# Side-chain swaps in a nanobody against a DUF2158 domain-containing protein

Target, a DUF2158 domain-containing protein: MTDTTTDTIPATTFSPGDVVMVKSGGPAMTVTAIIADLATLVWFAEEEEVFRIEELPSVALIAVDFDEDDDDAEEPEAEEPEDD

Starting nanobody, numbered sequentially like the target: QVKLEESGGGLVQAGGSLRLSCAASGSISGIRFMGWFRQAPGKEREFVADIDTRTDEPYYADSVKGRFTIYRDNYKNTVYLQMNSLKPEDTAVYYCNAVDLPEKIIYWGQGTQVTVSS

Predicted starting complex, target first:
């Protein structure tokens, strides 16, 4: 097994629509905006049954890996032609 | 509080276009972002786009970049989502939202159905 960290500075860039969580734990959250180093995050708090919002530094966030084989990513060739 | 009125949904053929509208009223001074999420049957509500009401900077999910354009009319506190090159995968209920950032509150519209057939 190998857990060697590379010498590269981690890139903590996220895009709107990404699902992330706080590195120390917590709920999965959706990024809706990134301004400078702050991400705006929206999630449904299931125990409270309400959507919540937060601002957190991007460096405190990590991408949530869904089960990639269930990520409904269909082949791109399934849609109709959309030439201009 | 804040009330959101959505319109513009409907049925359209794949490759077609629709424009959604969302008008905000009430105590809107704290609203920083207005935009859209969508929810397809059996799926979680997902981010589509929003716009910074202070700078007019738009933000898009990767799945809609290049096809959807968000913009607003400052005089009417109304946000529009122009949806082009629509695909069956875009079929969902589209929910307008408004984010009050100082209070950390998100407001939701009632949702409007968009159905892309083919």
């Amino acid at each position: 097994m190998t857990d060697t960290t590379t010498d590269t500075i981690p890139a903590t860039t996220f895009s709107p629509g990404d699902v992330v969580m706080v590195k120390s734990g917590g709920p999965a959250m959706t990024v809706t905006a990134i301004i400078a180093d702050l991400a705006t995050l929206v999630w449904f708090a299931e125990e409270e049954e309400v959507f919540r919002i937060e601002e957190l530094p991007s460096v405190a966030l990590i991408a949530v890996d869904f089960d990639e084989d269930d990520d409904d990513a269909e082949e791109p060739e399934a849609e109709e032609p959309e030439d201009d | 509080q804040v009330k959101l009125e959505e319109s513009g949904g409907g049925l359209v053929q794949a490759g077609g276009s629709l424009r959604l509208s969302c008008a905000a009223s009430g105590s809107i001074s704290g609203i920083r972002f207005m935009g859209w999420f969508r929810q397809a049957p059996g799926k979680e509500r997902e981010f589509v786009a929003d716009i910074d009401t202070r700078t007019d900077e738009p933000y898009y999910a990767d799945s809609v970049k290049g096809r959807f354009t968000i913009y607003r009319d400052n005089y009417k506190n109304t946000v529009y989502l122009q949806m082009n090159s629509l695909k069956p995968e875009d079929t969902a209920v589209y929910y307008c939202n408004a984010v009050d950032l100082p209070e950390k509150i998100i407001y939701w519209g009632q949702g409007t159905q968009v159905t892309v057939s083919s």

All structures and effects on binding described here are computed predictions, not measurements.

## Round 1: aspartate 52 to glycine

Swapping the binder's aspartate 52 to glycine, in CDR2, is predicted to destabilize the complex severely. Asp52 only grazes the target's Ile35, yet the variant has no reliable binding pose. So slight a contact does not explain the loss, though glycine may loosen the loop. The starting design stays.

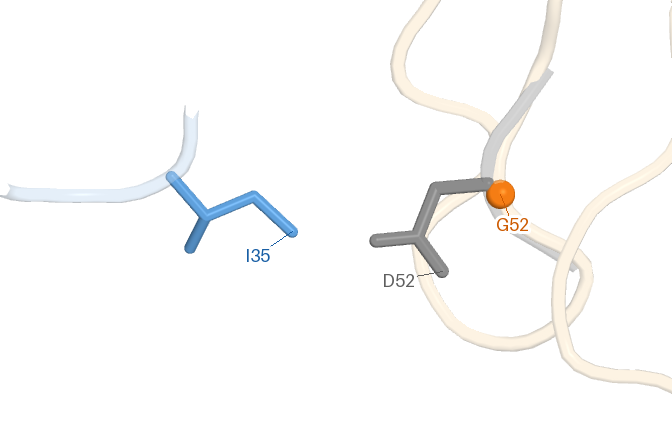
Aspartate 52 to glycine, overlaid on the earlier pose near Ile35, with the old side chain gray, the new one orange and target residues blue. Each close-up shows one of several predicted models, with close polar atoms joined by dashes; the text counts only contacts that most of the models share.

## Round 2: phenylalanine 33 to tyrosine

A large destabilization is predicted for phenylalanine 33 to tyrosine, in CDR1. The binder's Phe33 rests on the target's Ala33, Ile35 and Thr40, whereas the variant cannot be placed with confidence. Tyrosine adds only a hydroxyl, so this mostly nonpolar patch may lack room or a partner for it.

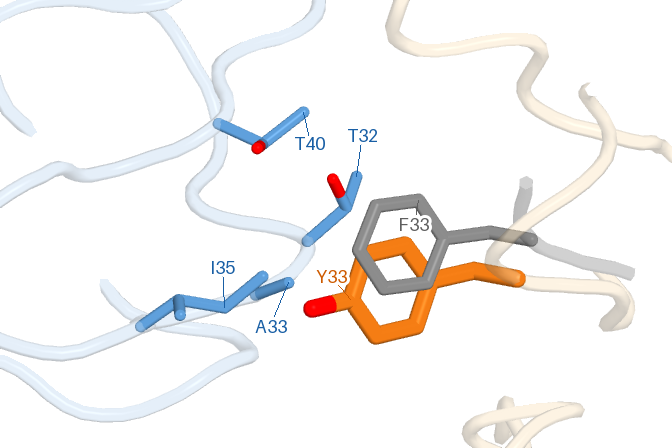
Phenylalanine 33 to tyrosine, beside target Ala33, Ile35 and Thr40.

## Round 3: threonine 53 to valine and tyrosine 59 to phenylalanine

Together in CDR2, threonine 53 to valine and tyrosine 59 to phenylalanine are predicted to stabilize the complex. Binder position 53 makes no lasting contact before or after. Phe59 keeps the tyrosine's packing on the target's Pro16 and Ala33 and adds Ile35. A ring without a hydroxyl plausibly suits these nonpolar residues, although neither swap is tested alone. Both are carried forward.

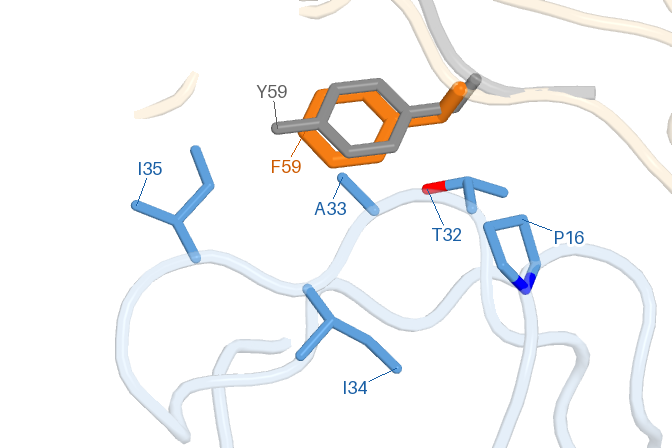
Tyrosine 59 to phenylalanine, beside target Pro16, Ala33 and Ile35.

## Round 4: phenylalanine 33 to methionine

Phenylalanine 33 to methionine is predicted to leave the complex less stable than the best design so far. Met33 holds the target's Ala33 but loses Ile35 and Thr40, and new packing of the binder's Asp50 on target Thr32 does not compensate. A flexible chain seems to cover this patch less well than a flat ring. Phe33 stays.

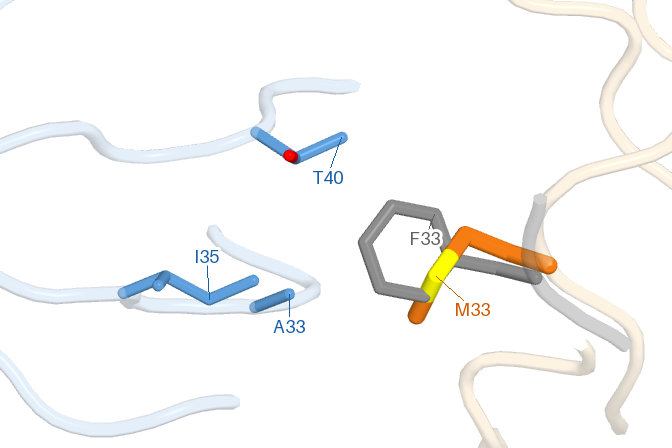
Phenylalanine 33 to methionine, with target Ala33, Ile35 and Thr40.

## Round 5: lysine 104 to histidine and isoleucine 106 to tyrosine

In CDR3, lysine 104 to histidine with isoleucine 106 to tyrosine is predicted to destabilize the complex greatly, leaving no dependable pose. Lys104 lies against the target's Ile53 and forms a salt bridge with Glu54, while Ile106 packs on Val42, Phe51 and Ile53. Histidine is shorter and mostly neutral, and tyrosine is bulky, so either could be responsible.

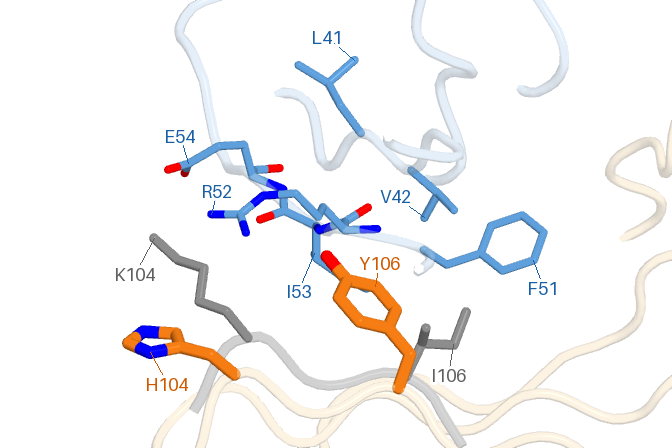
Lysine 104 to histidine and isoleucine 106 to tyrosine, overlaid on the earlier pose near target Val42, Phe51, Ile53 and Glu54.

## Round 6: phenylalanine 33 to proline and phenylalanine 59 to lysine

Combining phenylalanine 33 to proline with phenylalanine 59 to lysine brings a steep predicted loss of stability. Both rings that cover the target's Ala33 and Ile35 are gone, and no convincing pose remains. Proline may distort CDR1 and lysine brings charge to a nonpolar surface, but their effects cannot be separated.

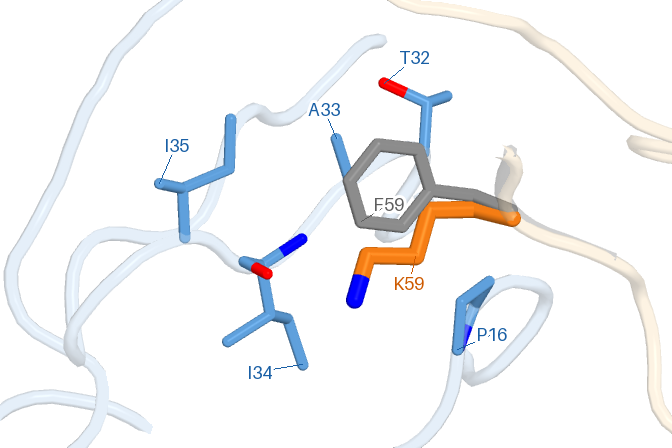
Phenylalanine 59 to lysine, overlaid on the earlier pose near target Pro16, Ala33 and Ile35.

## Round 7: aspartate 50 to serine and lysine 104 to arginine

Aspartate 50 to serine, in CDR2, and lysine 104 to arginine are jointly predicted to stabilize the complex. Asp50 only brushes the target's Thr32 and Ala33, whereas the small, neutral Ser50 forms a hydrogen bond to the Thr32 backbone. Arg104 preserves the packing on target Ile53 and Glu54, along with the salt bridge. The hydrogen bond is the visible change, but credit belongs to the pair, and both swaps are kept.

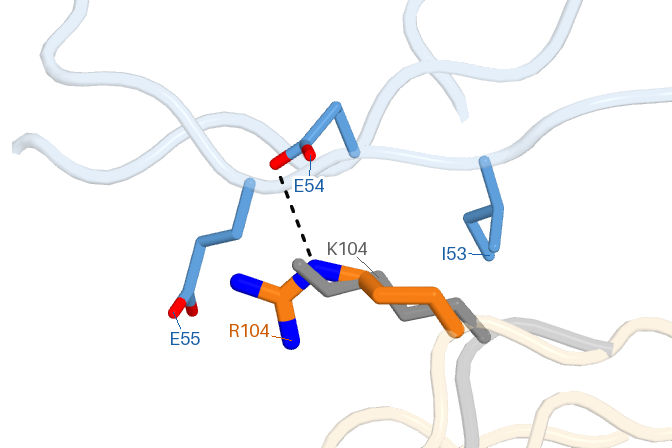
Lysine 104 to arginine, beside target Ile53, Glu54 and Glu55.

## Round 8: arginine 104 to methionine

On its own, arginine 104 to methionine is predicted to destabilize the complex sharply, and the pose becomes uncertain. Methionine is long enough to pack but cannot form the salt bridge with the target's Glu54, which suggests that positive charge matters here.

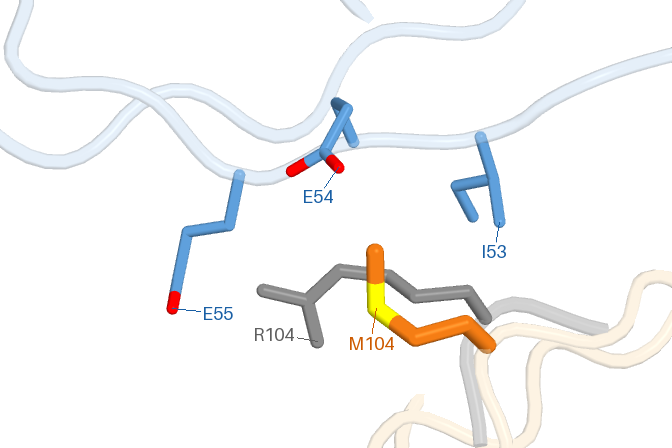
Arginine 104 to methionine, overlaid on the earlier pose near target Ile53 and Glu54.

## Round 9: serine 50 to glycine and phenylalanine 59 to methionine

The prediction for serine 50 to glycine with phenylalanine 59 to methionine is a far less stable complex, without a settled pose. Glycine lacks the hydroxyl that bonds to the target's Thr32. Methionine replaces a ring that by now spans target Pro16, Ala33, Ile34 and Ile35. Either loss could matter.

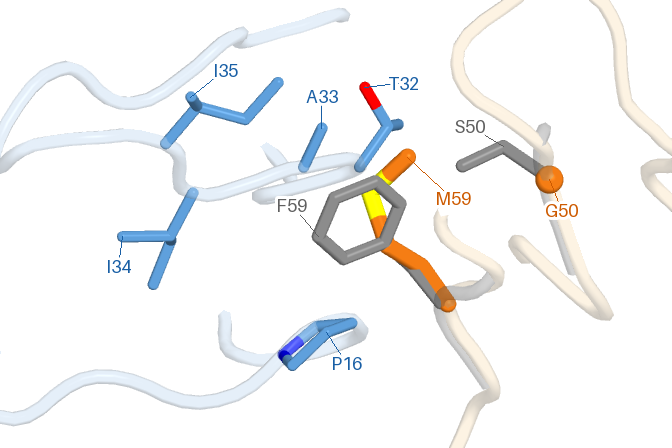
Serine 50 to glycine and phenylalanine 59 to methionine, overlaid on the earlier pose near target Pro16, Thr32 and Ile35.

## Round 10: phenylalanine 33 to leucine and aspartate 52 to asparagine

Phenylalanine 33 to leucine, paired with aspartate 52 to asparagine, is predicted to destabilize the complex heavily. No trustworthy pose emerges. Though conservative, the swaps remove both the ring over the target's Ala33, Ile35 and Thr40 and a negative charge in CDR2, near target Ile35.

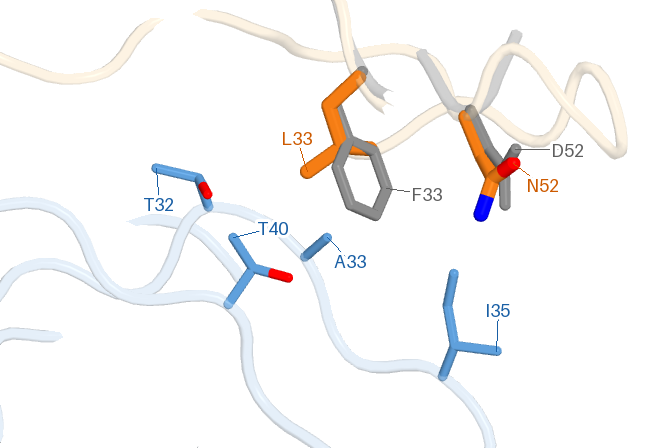
Phenylalanine 33 to leucine and aspartate 52 to asparagine, overlaid on the earlier pose near target Ala33, Ile35 and Thr40.

## Round 11: phenylalanine 33 to leucine

Alone, phenylalanine 33 to leucine is predicted to destabilize the complex, though less drastically. Leu33 still reaches the target's Ala33, Ile35 and Thr40, but the binder's Phe59 loses Ile35 while its Arg32 gains that contact. Leucine may fill the space differently from the ring. The milder outcome implies that Asn52 added to the previous round's loss. Phe33 is retained.

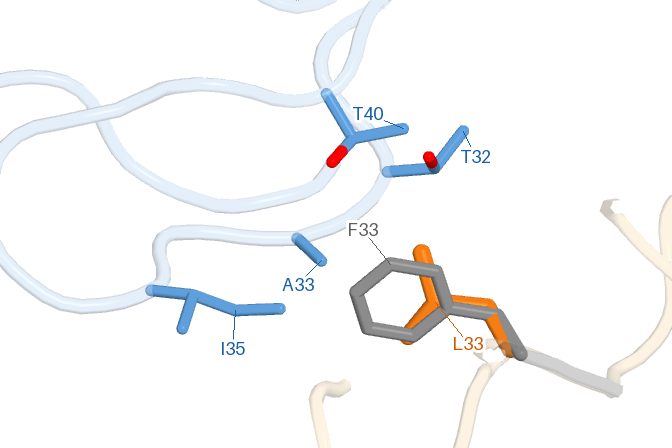
Phenylalanine 33 to leucine, with target Ala33, Ile35 and Thr40.

## Round 12: serine 50 to isoleucine and arginine 104 to lysine

A major destabilization is predicted when serine 50 to isoleucine accompanies arginine 104 to lysine. The variant finds no clear pose. Since lysine forms the salt bridge to the target's Glu54 in earlier designs, suspicion falls on Ile50, which is bulkier than serine and has no hydroxyl for the target's Thr32 backbone. It is not tested alone, however.

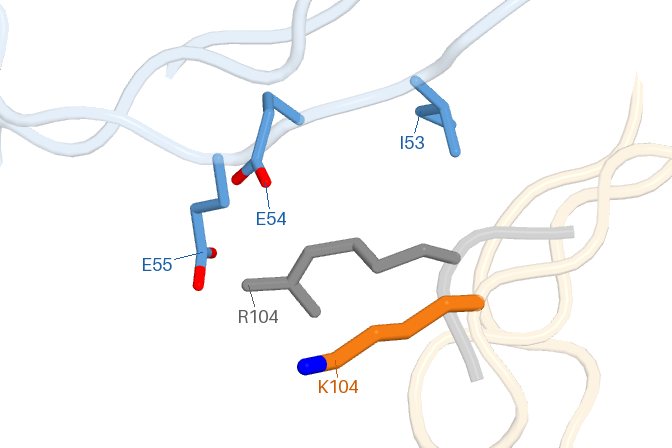
Arginine 104 to lysine, overlaid on the earlier pose near target Ile53 and Glu54.

## Round 13: valine 99 to methionine

Valine 99 to methionine, in CDR3, is predicted to stabilize the complex. Val99 touches only the target's Ile53, while Met99 also reaches Thr32 and Val42. The longer nonpolar chain appears to fill space over the target's strands that valine leaves open. This becomes the best design so far.

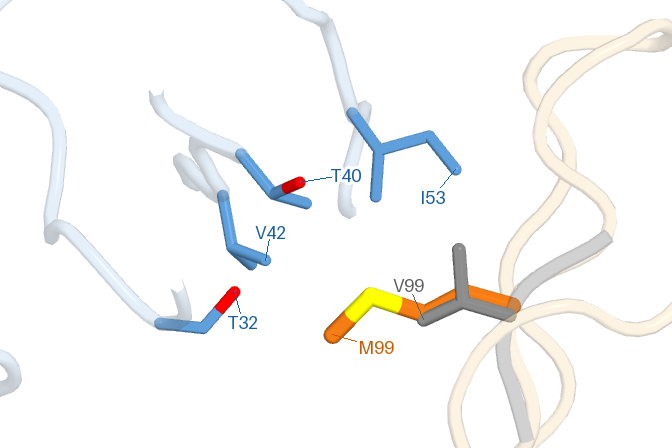
Valine 99 to methionine, beside target Thr32, Val42 and Ile53.

## Round 14: methionine 99 to glutamine and arginine 104 to tyrosine

Predicted stability falls with methionine 99 to glutamine plus arginine 104 to tyrosine. Gln99, similar in length but polar, keeps the target's Ile53 and gives up Thr32 and Val42. Tyr104 still lies against target Ile53 and Glu54 but forms no salt bridge. Both losses may contribute, and neither swap is kept.

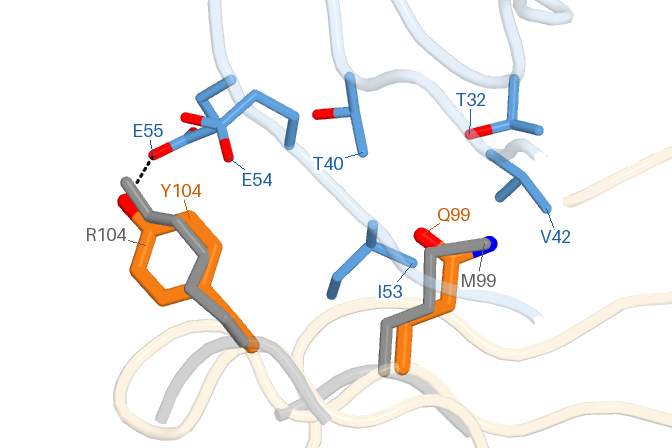
Methionine 99 to glutamine and arginine 104 to tyrosine, with target Thr32, Val42, Ile53 and Glu54.

## Round 15: phenylalanine 59 to methionine and leucine 101 to tyrosine

Phenylalanine 59 to methionine with leucine 101 to tyrosine is predicted to destabilize the complex severely, and its pose is unresolved. The first swap takes the ring off the target's Pro16 and Ala33 to Ile35. The second enlarges a CDR3 side chain that rests on target Glu55. This round cannot apportion the loss.

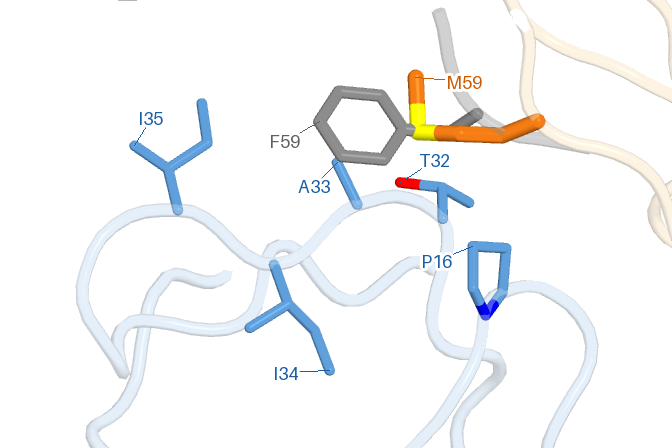
Phenylalanine 59 to methionine, beside target Pro16, Ala33, Ile34 and Ile35.

## Round 16: leucine 101 to tyrosine

Even by itself, leucine 101 to tyrosine is predicted to destabilize the complex greatly. Tyr101 keeps the target's Glu55, adds packing on Thr40 and Ile53, and forms a hydrogen bond to Thr40. Meanwhile, the binder's Arg104 stops packing on target Glu54. The ring may disturb its neighbor, but the contacts do not fully explain so large a loss. Leu101 stays.

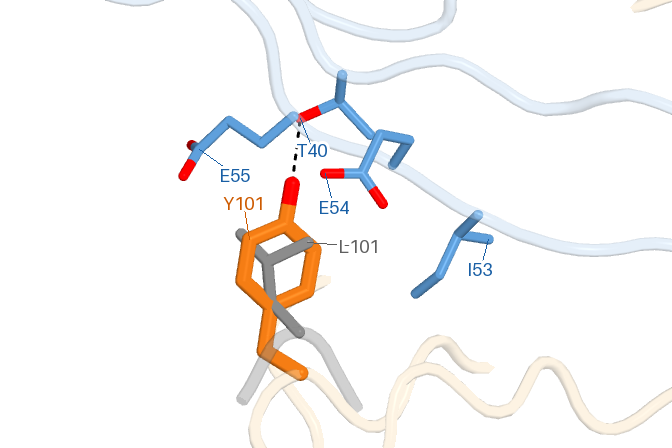
Leucine 101 to tyrosine, with target Thr40, Ile53, Glu54 and Glu55.

## Round 17: glutamate 57 to valine and arginine 104 to tyrosine

Glutamate 57 to valine, in CDR2, together with arginine 104 to tyrosine, yields a large predicted destabilization and no credible pose. Glu57 scarcely meets the target's Ile35, while Arg104 supplies the salt bridge to Glu54. Because Tyr104 retains a pose in round 14, Val57 may share responsibility.

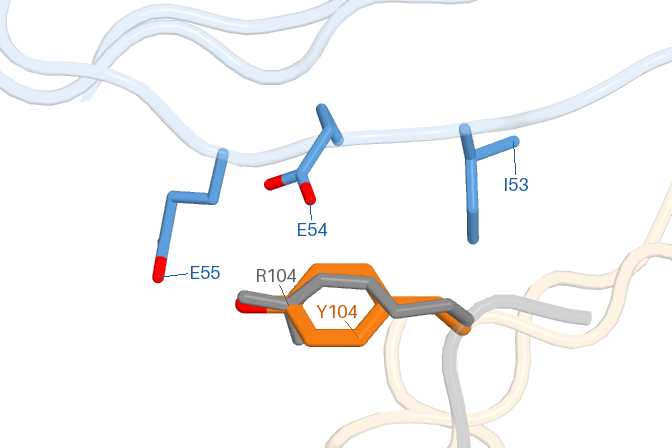
Arginine 104 to tyrosine, overlaid on the earlier pose near target Ile53 and Glu54.

## Round 18: glutamate 57 to proline and phenylalanine 59 to isoleucine

With glutamate 57 to proline and phenylalanine 59 to isoleucine, the complex is predicted to be much less stable. Pro57 makes no persistent contact, and Ile59 keeps the target's Pro16 and Ala33 but loses Ile34 and Ile35. The hydrogen bond from the binder's Ser50 to target Thr32 also disappears. A shorter side chain, a shifted CDR2 backbone or both could be the cause.

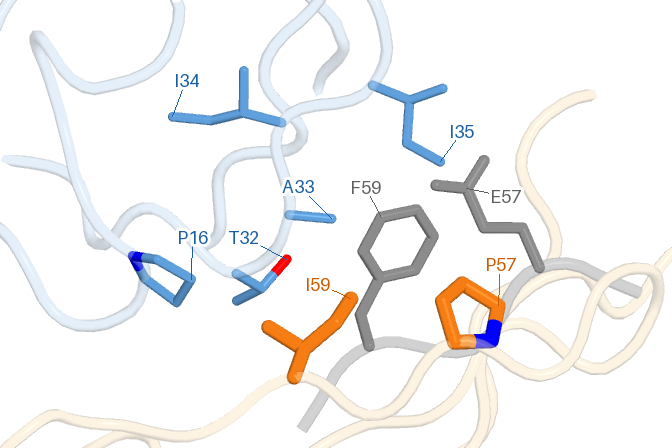
Glutamate 57 to proline and phenylalanine 59 to isoleucine, with target Pro16, Thr32, Ile34 and Ile35.

## The resulting design

The best design overall comes from round 13 and carries Ser50, Val53, Phe59, Met99 and Arg104. Its interface is modelled with confidence, and its complex is predicted to be far more stable than the starting one.

Its sequence is: QVKLEESGGGLVQAGGSLRLSCAASGSISGIRFMGWFRQAPGKEREFVASIDVRTDEPFYADSVKGRFTIYRDNYKNTVYLQMNSLKPEDTAVYYCNAMDLPERIIYWGQGTQVTVSS

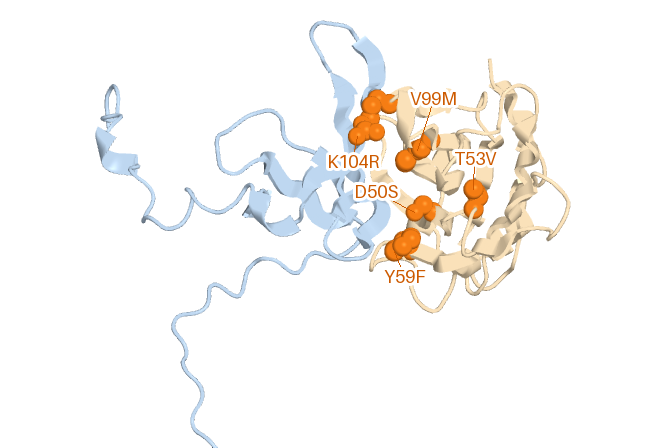
The whole final complex, with the target pale blue, the binder pale orange and side chains that differ from the start as orange spheres.

## What this target wants from a binder

The predictions favor nonpolar coverage of the target's strands. Phenylalanine is preferred at binder position 33, over target Ala33, Ile35 and Thr40, and appears in the best design at 59, over Pro16 and Ala33 to Ile35. In CDR3, the favored arrangement has Met99 across target Thr32, Val42 and Ile53, Leu101 on Glu55, and Ile106 on Val42, Phe51 and Ile53.

The framework, never varied here, completes the modelled interface. Its Phe37 sits on target Thr32 and Val42, Phe47 on Pro16, Gly17 and Thr32, and Arg45 and Trp108 on Phe51.

For polar contacts, the predictions favor a small hydrogen-bonding side chain at binder position 50, facing the target's Thr32 backbone, and a long, positive one at 104, facing Glu54. They argue against replacing the binder's Phe33 or Asp52, removing the charge at 104, or placing tyrosine at 101 despite its added contacts. Swaps away from Ser50, Glu57, Phe59 and Ile106 also fare poorly, but are tested only in pairs.